The target is the crAss001_48 related protein from Providencia, shown here as a short chain that may be one domain of the whole.

Target sequence: MKNRNQQLLNDSALLDLRIRYLVKFIQSRVYQKLPDSEKGLFESQLYSMKTLSSILKMRVDIVNSGK

The site lies mostly on helices. Ile26, Leu46 and Tyr47 offer greasy and aromatic surface; Asp36 and Glu43 bring negative charge, Lys39 and Lys50 positive charge, and Gln27 and Gln32 polar groups.

The binder is a nanobody, numbered sequentially along its chain.

Starting binder sequence: QVQLVESGGGLVQAGGSLRLSCAVSGRTSSISRIGWFRQAPGKEREFVATINVRLDLTLYADSVKGRFTISRDTAKNMVFLQMNSLKIEDTALYYCAVIERSIFSGGTSPENYDYWGQGTQVTVSS

Backbone model:
């Protein structure tokens, strides 16, 4: 029980870090020169990661409420 | 099924500012991306700025980065282009455009845009 809850907290925090790095990459000059279709795929990836992060945060809220 | 009307163009001195507006109407719920393009006489239509409406993620052409800002008012279905520090080479007919369906596009290629406005002229003088 405690290990599963700690894993959830760690996974949520790691995902948020990865989201910040992807946003930073999207703002980079390397990204600017990518083909348009690759830019579209990175945007889709970012959207999926943000959706998952929102779900993990809801699960964290349940754990923190004790319910 | 989507209509776009640009406004706010005009004559402005170099170094000046101008704010373009794009009123978006019709079937707006399926719009995934809104962009600004420009076309100078004898040139191809050129990417200026784009916004992914789900992410509020913006991308700019290198030539306008730091000077132009795309923004939107979702409640009013309006998109704006704030243009600061204008240069003579910014003179062009400016278009807004939308992508209605989700495609894997970063929004820099005009051929991926489904609907276009008529354009508003921006003329920068010395």

In this design, Arg33 in CDR1 forms a salt bridge with target Glu43. CDR2 lays Leu55 and Leu57 over the helices, and CDR3 brings Phe104 to Gly40 and Ser44 while several neighbours hydrogen-bond to Asp36. None of this has been tested at the bench: structures and outcomes alike are computed. Each mutant is built on the reference, the best design so far, and replaces it only if it is predicted to bind better.

## Mutant 1: Asn52→Ile/Ser105→Ile

Carrying Asn52→Ile/Ser105→Ile, the binder is predicted to be improved in binding relative to the starting design, and it becomes the reference. Asn52, in CDR2, hydrogen-bonds to target Glu43; Ile52 rests against that residue instead. In CDR3, Ser105 gives up a hydrogen bond to Asp36, and Ile105 only grazes Asp36 and Gly40. Elsewhere, the backbones of Leu55 and Thr58 gain hydrogen bonds to Lys50 and Gln27. These gains may outweigh the lost polar contacts, but the two edits cannot be separated.

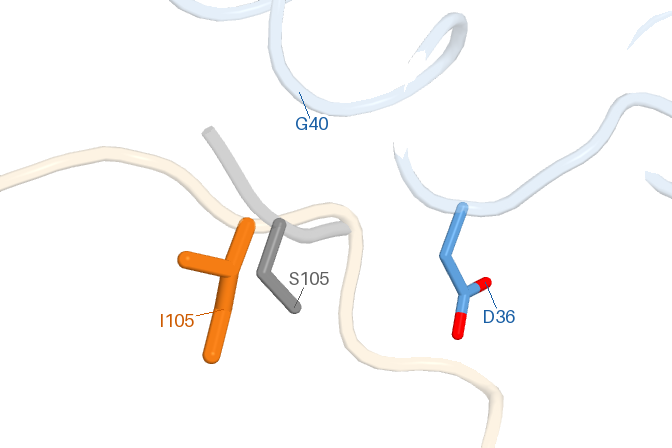
Close-up of Ser105→Ile, with the old side chain in gray, the new one in orange and target residues Asp36 and Gly40 in blue. In every panel, a dashed line is a polar contact in that particular model; the description keeps to bonds found in a majority of the models.

## Mutant 2: Thr58→Leu/Ser109→Arg

Affinity after Thr58→Leu/Ser109→Arg is predicted to stand below that of the reference. In CDR3, Ser109 hydrogen-bonds to target Asp36, and Arg109 replaces this with a salt bridge, a sensible pairing of opposite charges. In CDR2, residue 58 keeps its backbone hydrogen bond to Gln27 after the edit. The contacts therefore do not explain the loss.

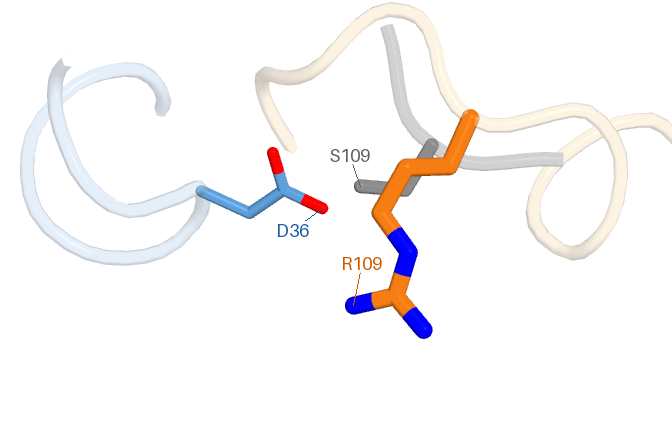
Close-up of Ser109→Arg beside target residue Asp36.

## Mutant 3: Arg33→Tyr/Ser109→Arg

Evaluated here is Arg33→Tyr/Ser109→Arg. This binder is predicted to bind more strongly than the reference, and takes its place. In CDR1, Arg33 holds target Glu43 through a salt bridge, while Tyr33 holds it through a hydrogen bond. Arg109 again forms its salt bridge with Asp36, and the backbone of Gly106 gains a hydrogen bond to Glu43. Arg109 is thus compatible with a gain, though its own share remains unknown.

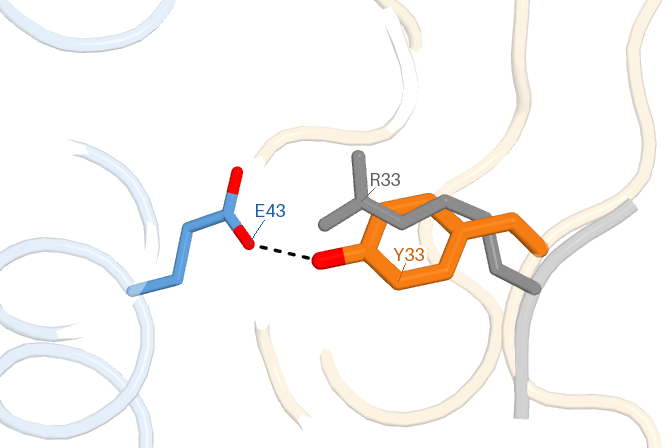
Close-up of Arg33→Tyr beside target residue Glu43.

## Mutant 4: Ile52→Lys/Ile105→Asn

Under Ile52→Lys/Ile105→Asn, the predicted affinity of this binder moves sharply downward. In the reference, Ile52 lies against target Glu43 and Ile105 against Asp36. The model cannot place the mutant reliably, so its new contacts are unknown. Both edits exchange a greasy side chain for a polar one, which probably costs nonpolar contact.

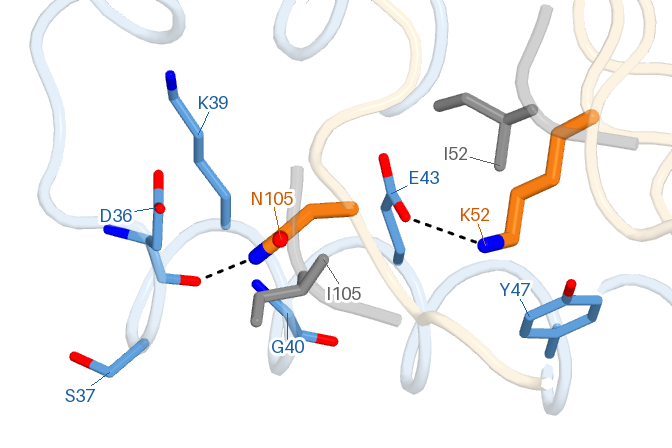
Close-up of Ile105→Asn and Ile52→Lys, with target residues Asp36, Ser37, Lys39, Gly40, Glu43 and Tyr47.

## Mutant 5: Arg54→Tyr/Thr58→Ala

For the Arg54→Tyr/Thr58→Ala variant, the interface with the target is predicted to bind far worse. Arg54, in CDR2, both hydrogen-bonds to target Tyr47 and lies against it. Tyr54 keeps the stacking contact but sends its hydrogen bond to Glu43. Ala58 retains the backbone hydrogen bond to Gln27. With so much preserved, the contacts give no clear reason for so large a drop.

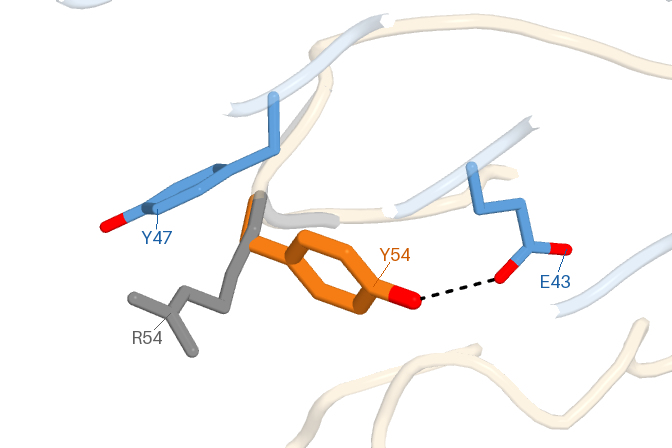
Close-up of Arg54→Tyr, with target residues Glu43 and Tyr47.

## Mutant 6: Ile52→Asn/Ile105→Phe

Carrying Ile52→Asn/Ile105→Phe, the binder is predicted to be severely impaired in binding relative to the reference. Asn52 restores the starting residue, giving up the greasy contact with target Glu43. Phe105 puts a larger aromatic ring where Ile105 meets Asp36. No trustworthy arrangement emerges for the complex; lost nonpolar contact at 52 and excess bulk at 105 are both plausible causes.

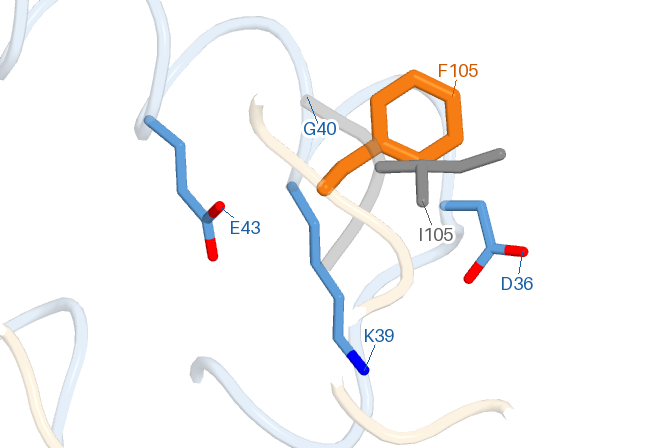
Close-up of Ile105→Phe, with target residues Asp36, Lys39, Gly40 and Glu43.

## Mutant 7: Leu55→Asn/Leu57→Gln/Phe104→Leu/Ile105→Leu

Affinity after Leu55→Asn/Leu57→Gln/Phe104→Leu/Ile105→Leu is predicted to stand far below that of the reference. Leu55 normally covers target Glu43, Leu46 and Tyr47, Leu57 covers Ile26 and Gln27, and Phe104 reaches Gly40, Glu43, Ser44 and Tyr47. The mutant's own binding arrangement is uncertain. Two polar replacements and the loss of an aromatic ring likely weaken this greasy patch, but no single edit can be blamed.

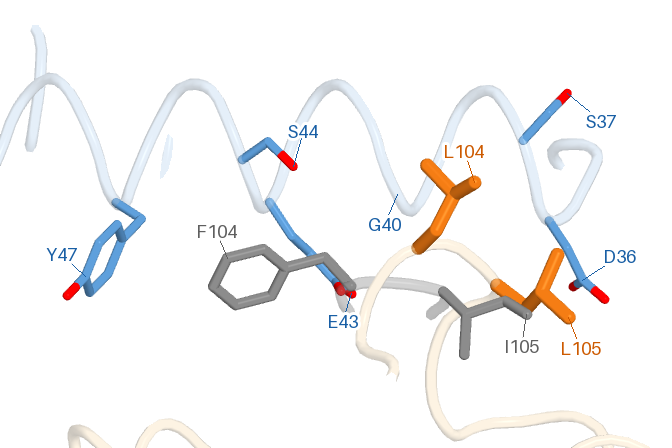
Close-up of Phe104→Leu and Ile105→Leu, laid onto the earlier design's pose, with target residues Asp36, Ser37, Gly40, Glu43, Ser44 and Tyr47.

## Mutant 8: Leu57→Phe/Ile105→Leu

Evaluated here is Leu57→Phe/Ile105→Leu. This binder is predicted to bind far more weakly than the reference. Leu57, in CDR2, sits against target Ile26 and Gln27; Ile105 touches Asp36. Neither replacement can be located with confidence. Both edits stay greasy, so lost hydrophobicity is not an obvious cause; the larger Phe57 may simply fit poorly.

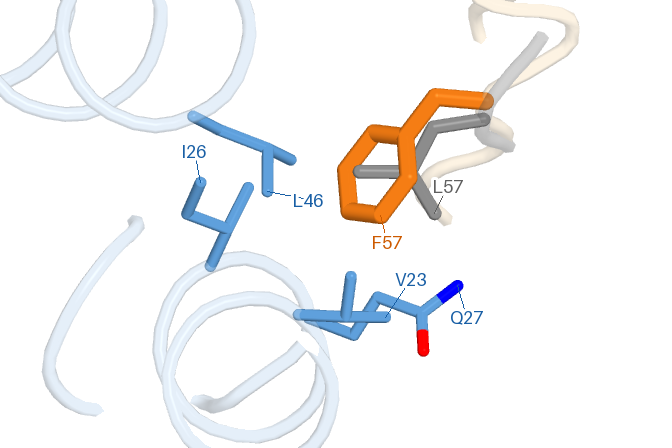
Close-up of Leu57→Phe, laid onto the earlier design's pose, with target residues Val23, Ile26, Gln27 and Leu46.

## Mutant 9: Leu57→Asn/Phe104→His

Under Leu57→Asn/Phe104→His, the predicted affinity of this binder moves far downward. The edits strike two greasy anchors, Leu57 on target Ile26 and Gln27, and Phe104 on Gly40, Glu43, Ser44 and Tyr47. The modelled complex is too uncertain to show what replaces them. Both new side chains are more polar, which probably suits these contacts less well.

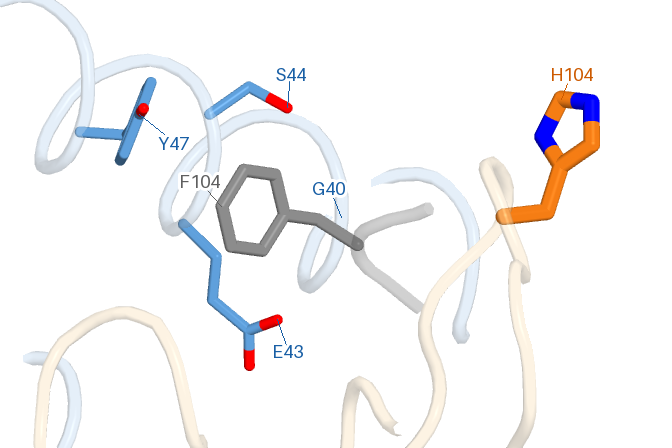
Close-up of Phe104→His, laid onto the earlier design's pose, with target residues Gly40, Glu43, Ser44 and Tyr47.

## Mutant 10: Arg54→Ala/Ser102→Arg/Ile103→Pro/Arg109→Thr

For the Arg54→Ala/Ser102→Arg/Ile103→Pro/Arg109→Thr variant, the interface with the target is predicted to bind better, and this mutant becomes the reference. Ala54 loses the hydrogen bond to target Tyr47 but still rests on its ring. Thr109 trades the salt bridge with Asp36 for a hydrogen bond. Residues 102 and 103, in CDR3, have no steady target contact before or after. Tyr33 now also lies against Glu43, and Leu59 against Gln27. Which edit helps is not resolved.

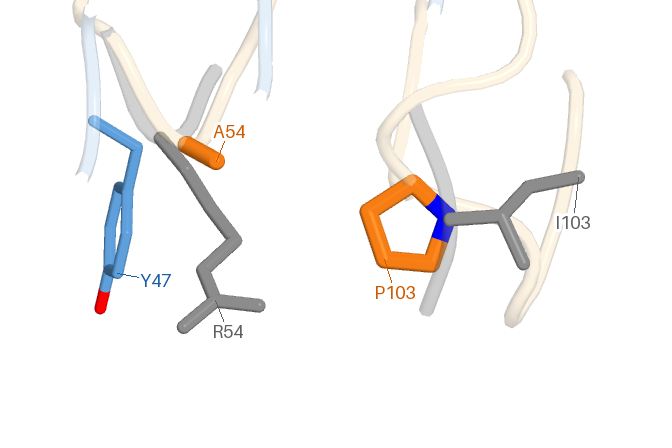
Close-up of Arg54→Ala and Ile103→Pro, with target residue Tyr47.

## Mutant 11: Ile105→Leu/Gly106→Pro

Carrying Ile105→Leu/Gly106→Pro, the binder is predicted to be severely impaired in binding relative to the reference. Leu105 loses even the light touch that Ile105 has on target Asp36, Gly40 and Glu43. Pro106 gains firmer contact with Asp36, Lys39 and Gly40, while Leu57 in CDR2 lets go of Ile26. The added bulk at 106 may disturb the fit, despite its new contacts.

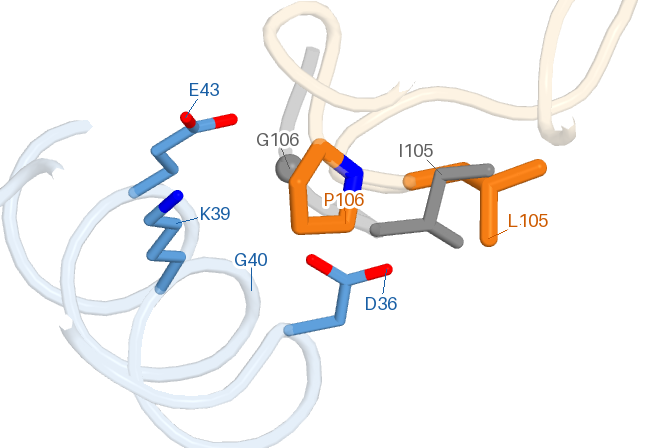
Close-up of Gly106→Pro and Ile105→Leu, with target residues Asp36, Lys39, Gly40 and Glu43.

## Mutant 12: Ala54→Gly/Leu55→Ile/Gly107→Thr/Thr109→Leu

Affinity after Ala54→Gly/Leu55→Ile/Gly107→Thr/Thr109→Leu is predicted to stand far below that of the reference. Ala54 rests on target Tyr47, Leu55 spans Glu43, Leu46 and Tyr47, and Thr109 hydrogen-bonds to Asp36. The mutant's contacts cannot be read reliably. Leu109 has no polar group with which to replace that hydrogen bond, a likely but unisolated cost.

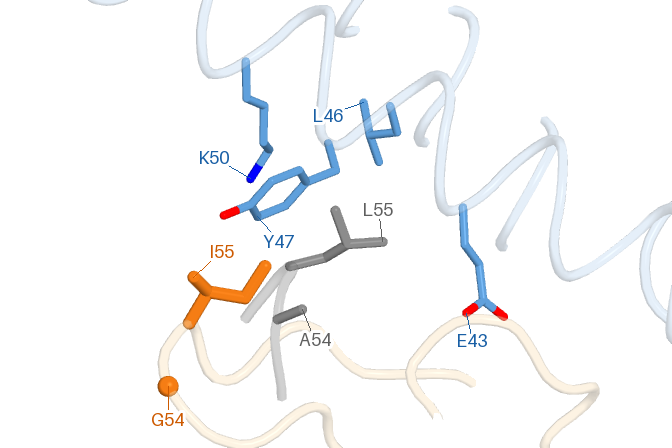
Close-up of Leu55→Ile and Ala54→Gly, laid onto the earlier design's pose, with target residues Glu43, Leu46, Tyr47 and Lys50.

## Mutant 13: Ile52→Arg/Leu57→Ile

Evaluated here is Ile52→Arg/Leu57→Ile. This binder is predicted to bind far more weakly than the reference. Ile52 lies against target Glu43, and Leu57 against Ile26 and Gln27. The model settles on no dependable placement for either new residue. Arg52 could in principle attract Glu43, but its size and charge probably suit this greasy contact poorly.

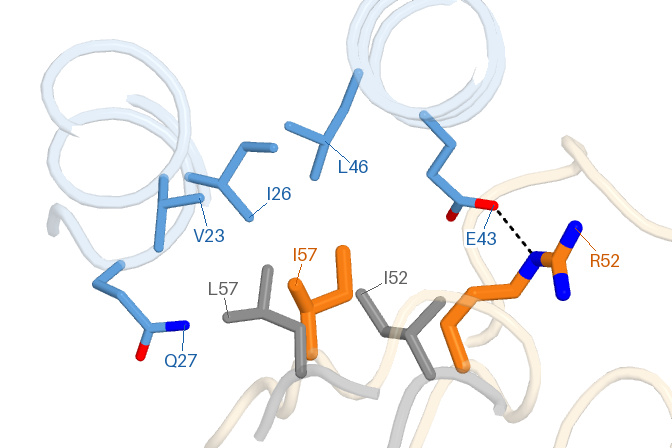
Close-up of Leu57→Ile and Ile52→Arg, with target residues Val23, Ile26, Gln27, Glu43 and Leu46.

## Mutant 14: Tyr33→Arg/Ile52→Leu

Under Tyr33→Arg/Ile52→Leu, the predicted affinity of this binder moves far downward. Arg33 recovers the salt bridge with target Glu43, and Leu52 still lies against the same residue. Around them, however, Leu55 loses Glu43 and its backbone hydrogen bond to Lys50, and Leu57 loses Gln27. The local pairing looks sound, so the cost may lie in this weakened CDR2 contact.

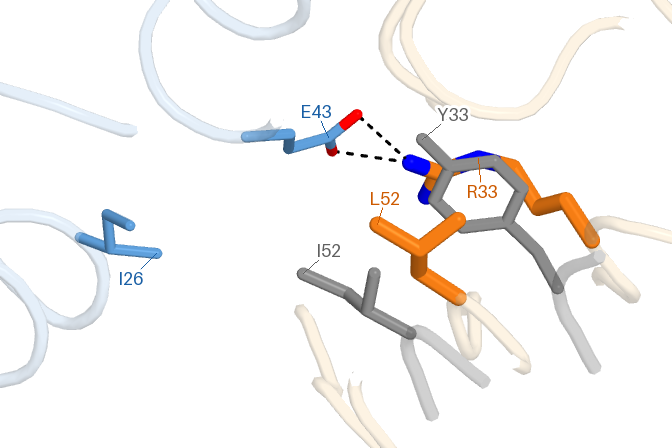
Close-up of Tyr33→Arg and Ile52→Leu, with target residues Ile26 and Glu43.

## Mutant 15: Ile52→Trp/Thr108→Tyr

For the Ile52→Trp/Thr108→Tyr variant, the interface with the target is predicted to bind far worse. Trp52 still covers target Glu43. Tyr108 exchanges a hydrogen bond to Lys39 for one to the backbone of Ile26, and adds contact with Tyr31, Gln32 and Lys39. Meanwhile Leu55 loses its backbone hydrogen bond to Lys50, and Leu57 loses Ile26. The two large aromatic side chains may displace CDR2.

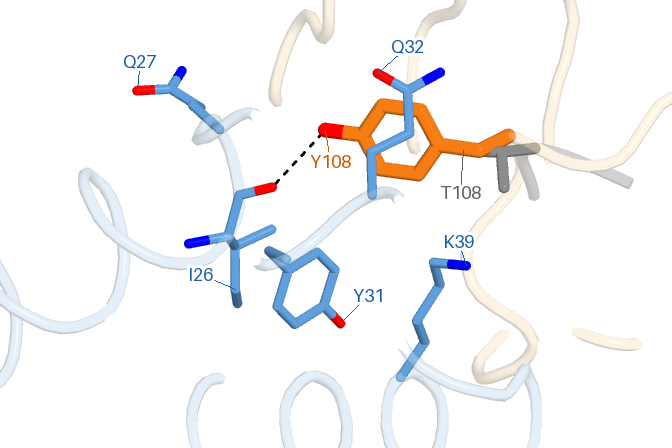
Close-up of Thr108→Tyr, with target residues Ile26, Gln27, Tyr31, Gln32 and Lys39.

## Mutant 16: Leu57→Val/Leu59→Tyr

Carrying Leu57→Val/Leu59→Tyr, the binder is predicted to be severely impaired in binding relative to the reference. Val57 only brushes target Gln27 and Leu46, where Leu57 sits firmly on Ile26 and Gln27. Tyr59 spreads over Ile26, Tyr31, Gln32 and Lys39, but Asn112 loses its hydrogen bond to Asp36. The shorter Val57 probably reaches the helix less well.

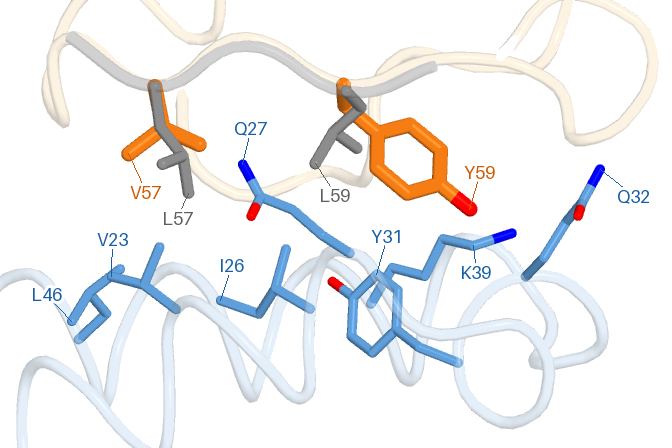
Close-up of Leu59→Tyr and Leu57→Val, with target residues Val23, Ile26, Gln27, Tyr31, Gln32, Lys39 and Leu46.

## Mutant 17: Gly106→Arg/Asn112→Pro

Affinity after Gly106→Arg/Asn112→Pro is predicted to stand far below that of the reference. Gly106 sits lightly near target Asp36, Lys39, Gly40 and Glu43, and Asn112 hydrogen-bonds to Asp36. How the mutant would sit on the target remains unclear. Pro112 has no polar side chain to renew that hydrogen bond, and Arg106 adds considerable bulk; either may contribute.

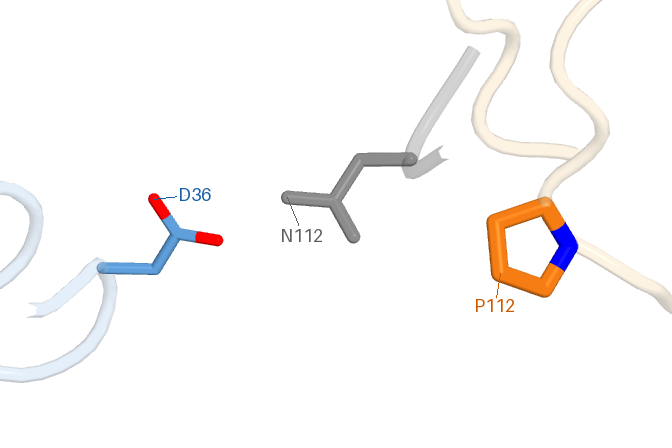
Close-up of Asn112→Pro, laid onto the earlier design's pose, with target residue Asp36.

## Mutant 18: Tyr33→Phe/Phe104→Glu

Evaluated here is Tyr33→Phe/Phe104→Glu. This binder is predicted to bind far more weakly than the reference. Phe33 lacks the hydroxyl of Tyr33, which hydrogen-bonds to target Glu43. Phe104 covers Glu43, Ser44 and Tyr47; Glu104 would bring negative charge towards Glu43, a likely source of repulsion. The predicted complex is too uncertain to confirm this.

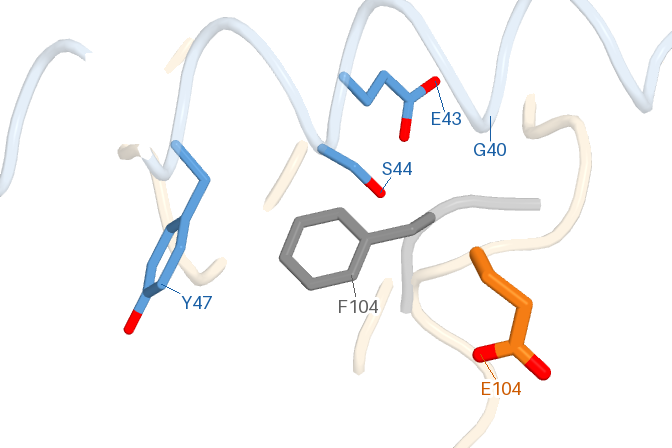
Close-up of Phe104→Glu, laid onto the earlier design's pose, with target residues Gly40, Glu43, Ser44 and Tyr47.

## Mutant 19: Ser29→Phe/Ile34→Leu/Ile105→Gly/Asn112→Glu

Under Ser29→Phe/Ile34→Leu/Ile105→Gly/Asn112→Glu, the predicted affinity of this binder moves far downward. Residues 29 and 34, in CDR1, make no steady target contact in either design. Gly105 gains a backbone hydrogen bond to target Glu43, but Glu112 replaces a hydrogen bond to Asp36 with a like charge nearby. Thr109 also loses Asp36. Repulsion there is a plausible cause.

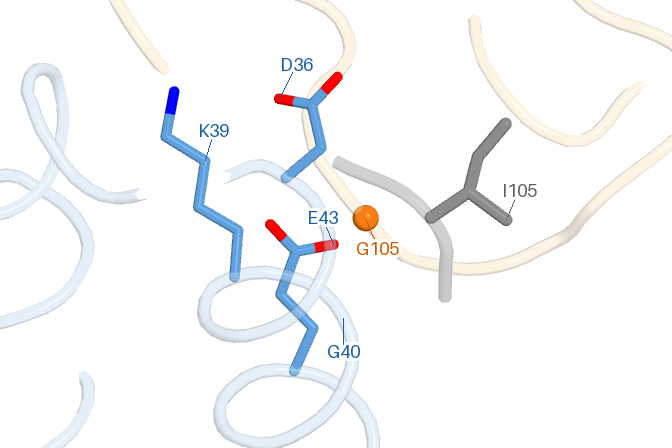
Close-up of Ile105→Gly, with target residues Asp36, Lys39, Gly40 and Glu43.

## The best design and what this target wants

The best design is mutant 10, predicted to bind far better than the starting binder.

Final binder sequence: QVQLVESGGGLVQAGGSLRLSCAVSGRTSSISYIGWFRQAPGKEREFVATIIVALDLTLYADSVKGRFTISRDTAKNMVFLQMNSLKIEDTALYYCAVIERRPFIGGTTPENYDYWGQGTQVTVSS

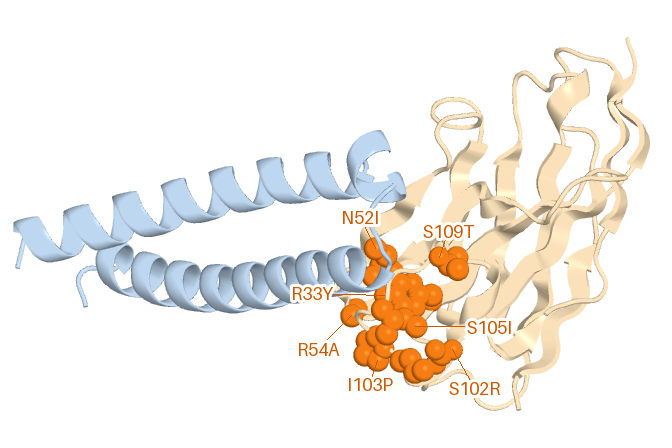
The whole final complex, with the target in pale blue, the binder in pale orange and the side chains that differ from the start as orange spheres.

The predictions favor a greasy CDR2 surface flanked by polar contacts. Leu55 and Leu57 cover Ile26, Gln27, Glu43, Leu46 and Tyr47, and every combination that alters either is predicted to be far worse. Position 52 favors Ile: Asn, Lys, Arg, Leu and Trp all accompany large losses, so greasiness alone is not enough. At 54, small Ala sits in the best design, whereas Tyr and Gly appear in losing combinations.

In CDR3, Phe104 is best kept aromatic, since Leu, His and Glu all coincide with losses. Ile105 touches the target only lightly, yet no replacement tried there is predicted to help. Towards Asp36, polar Thr109 and Asn112 serve well; a greasy residue at 109, or Pro or Glu at 112, is best avoided. In CDR1, Tyr33 suits Glu43, and neither Arg nor Phe improves on it in the combinations tried.

Nearly all these edits were made together, so each preference is provisional. The broader lesson is that a new salt bridge or a larger contact surface does not ensure a better prediction: the surrounding greasy contacts must also hold.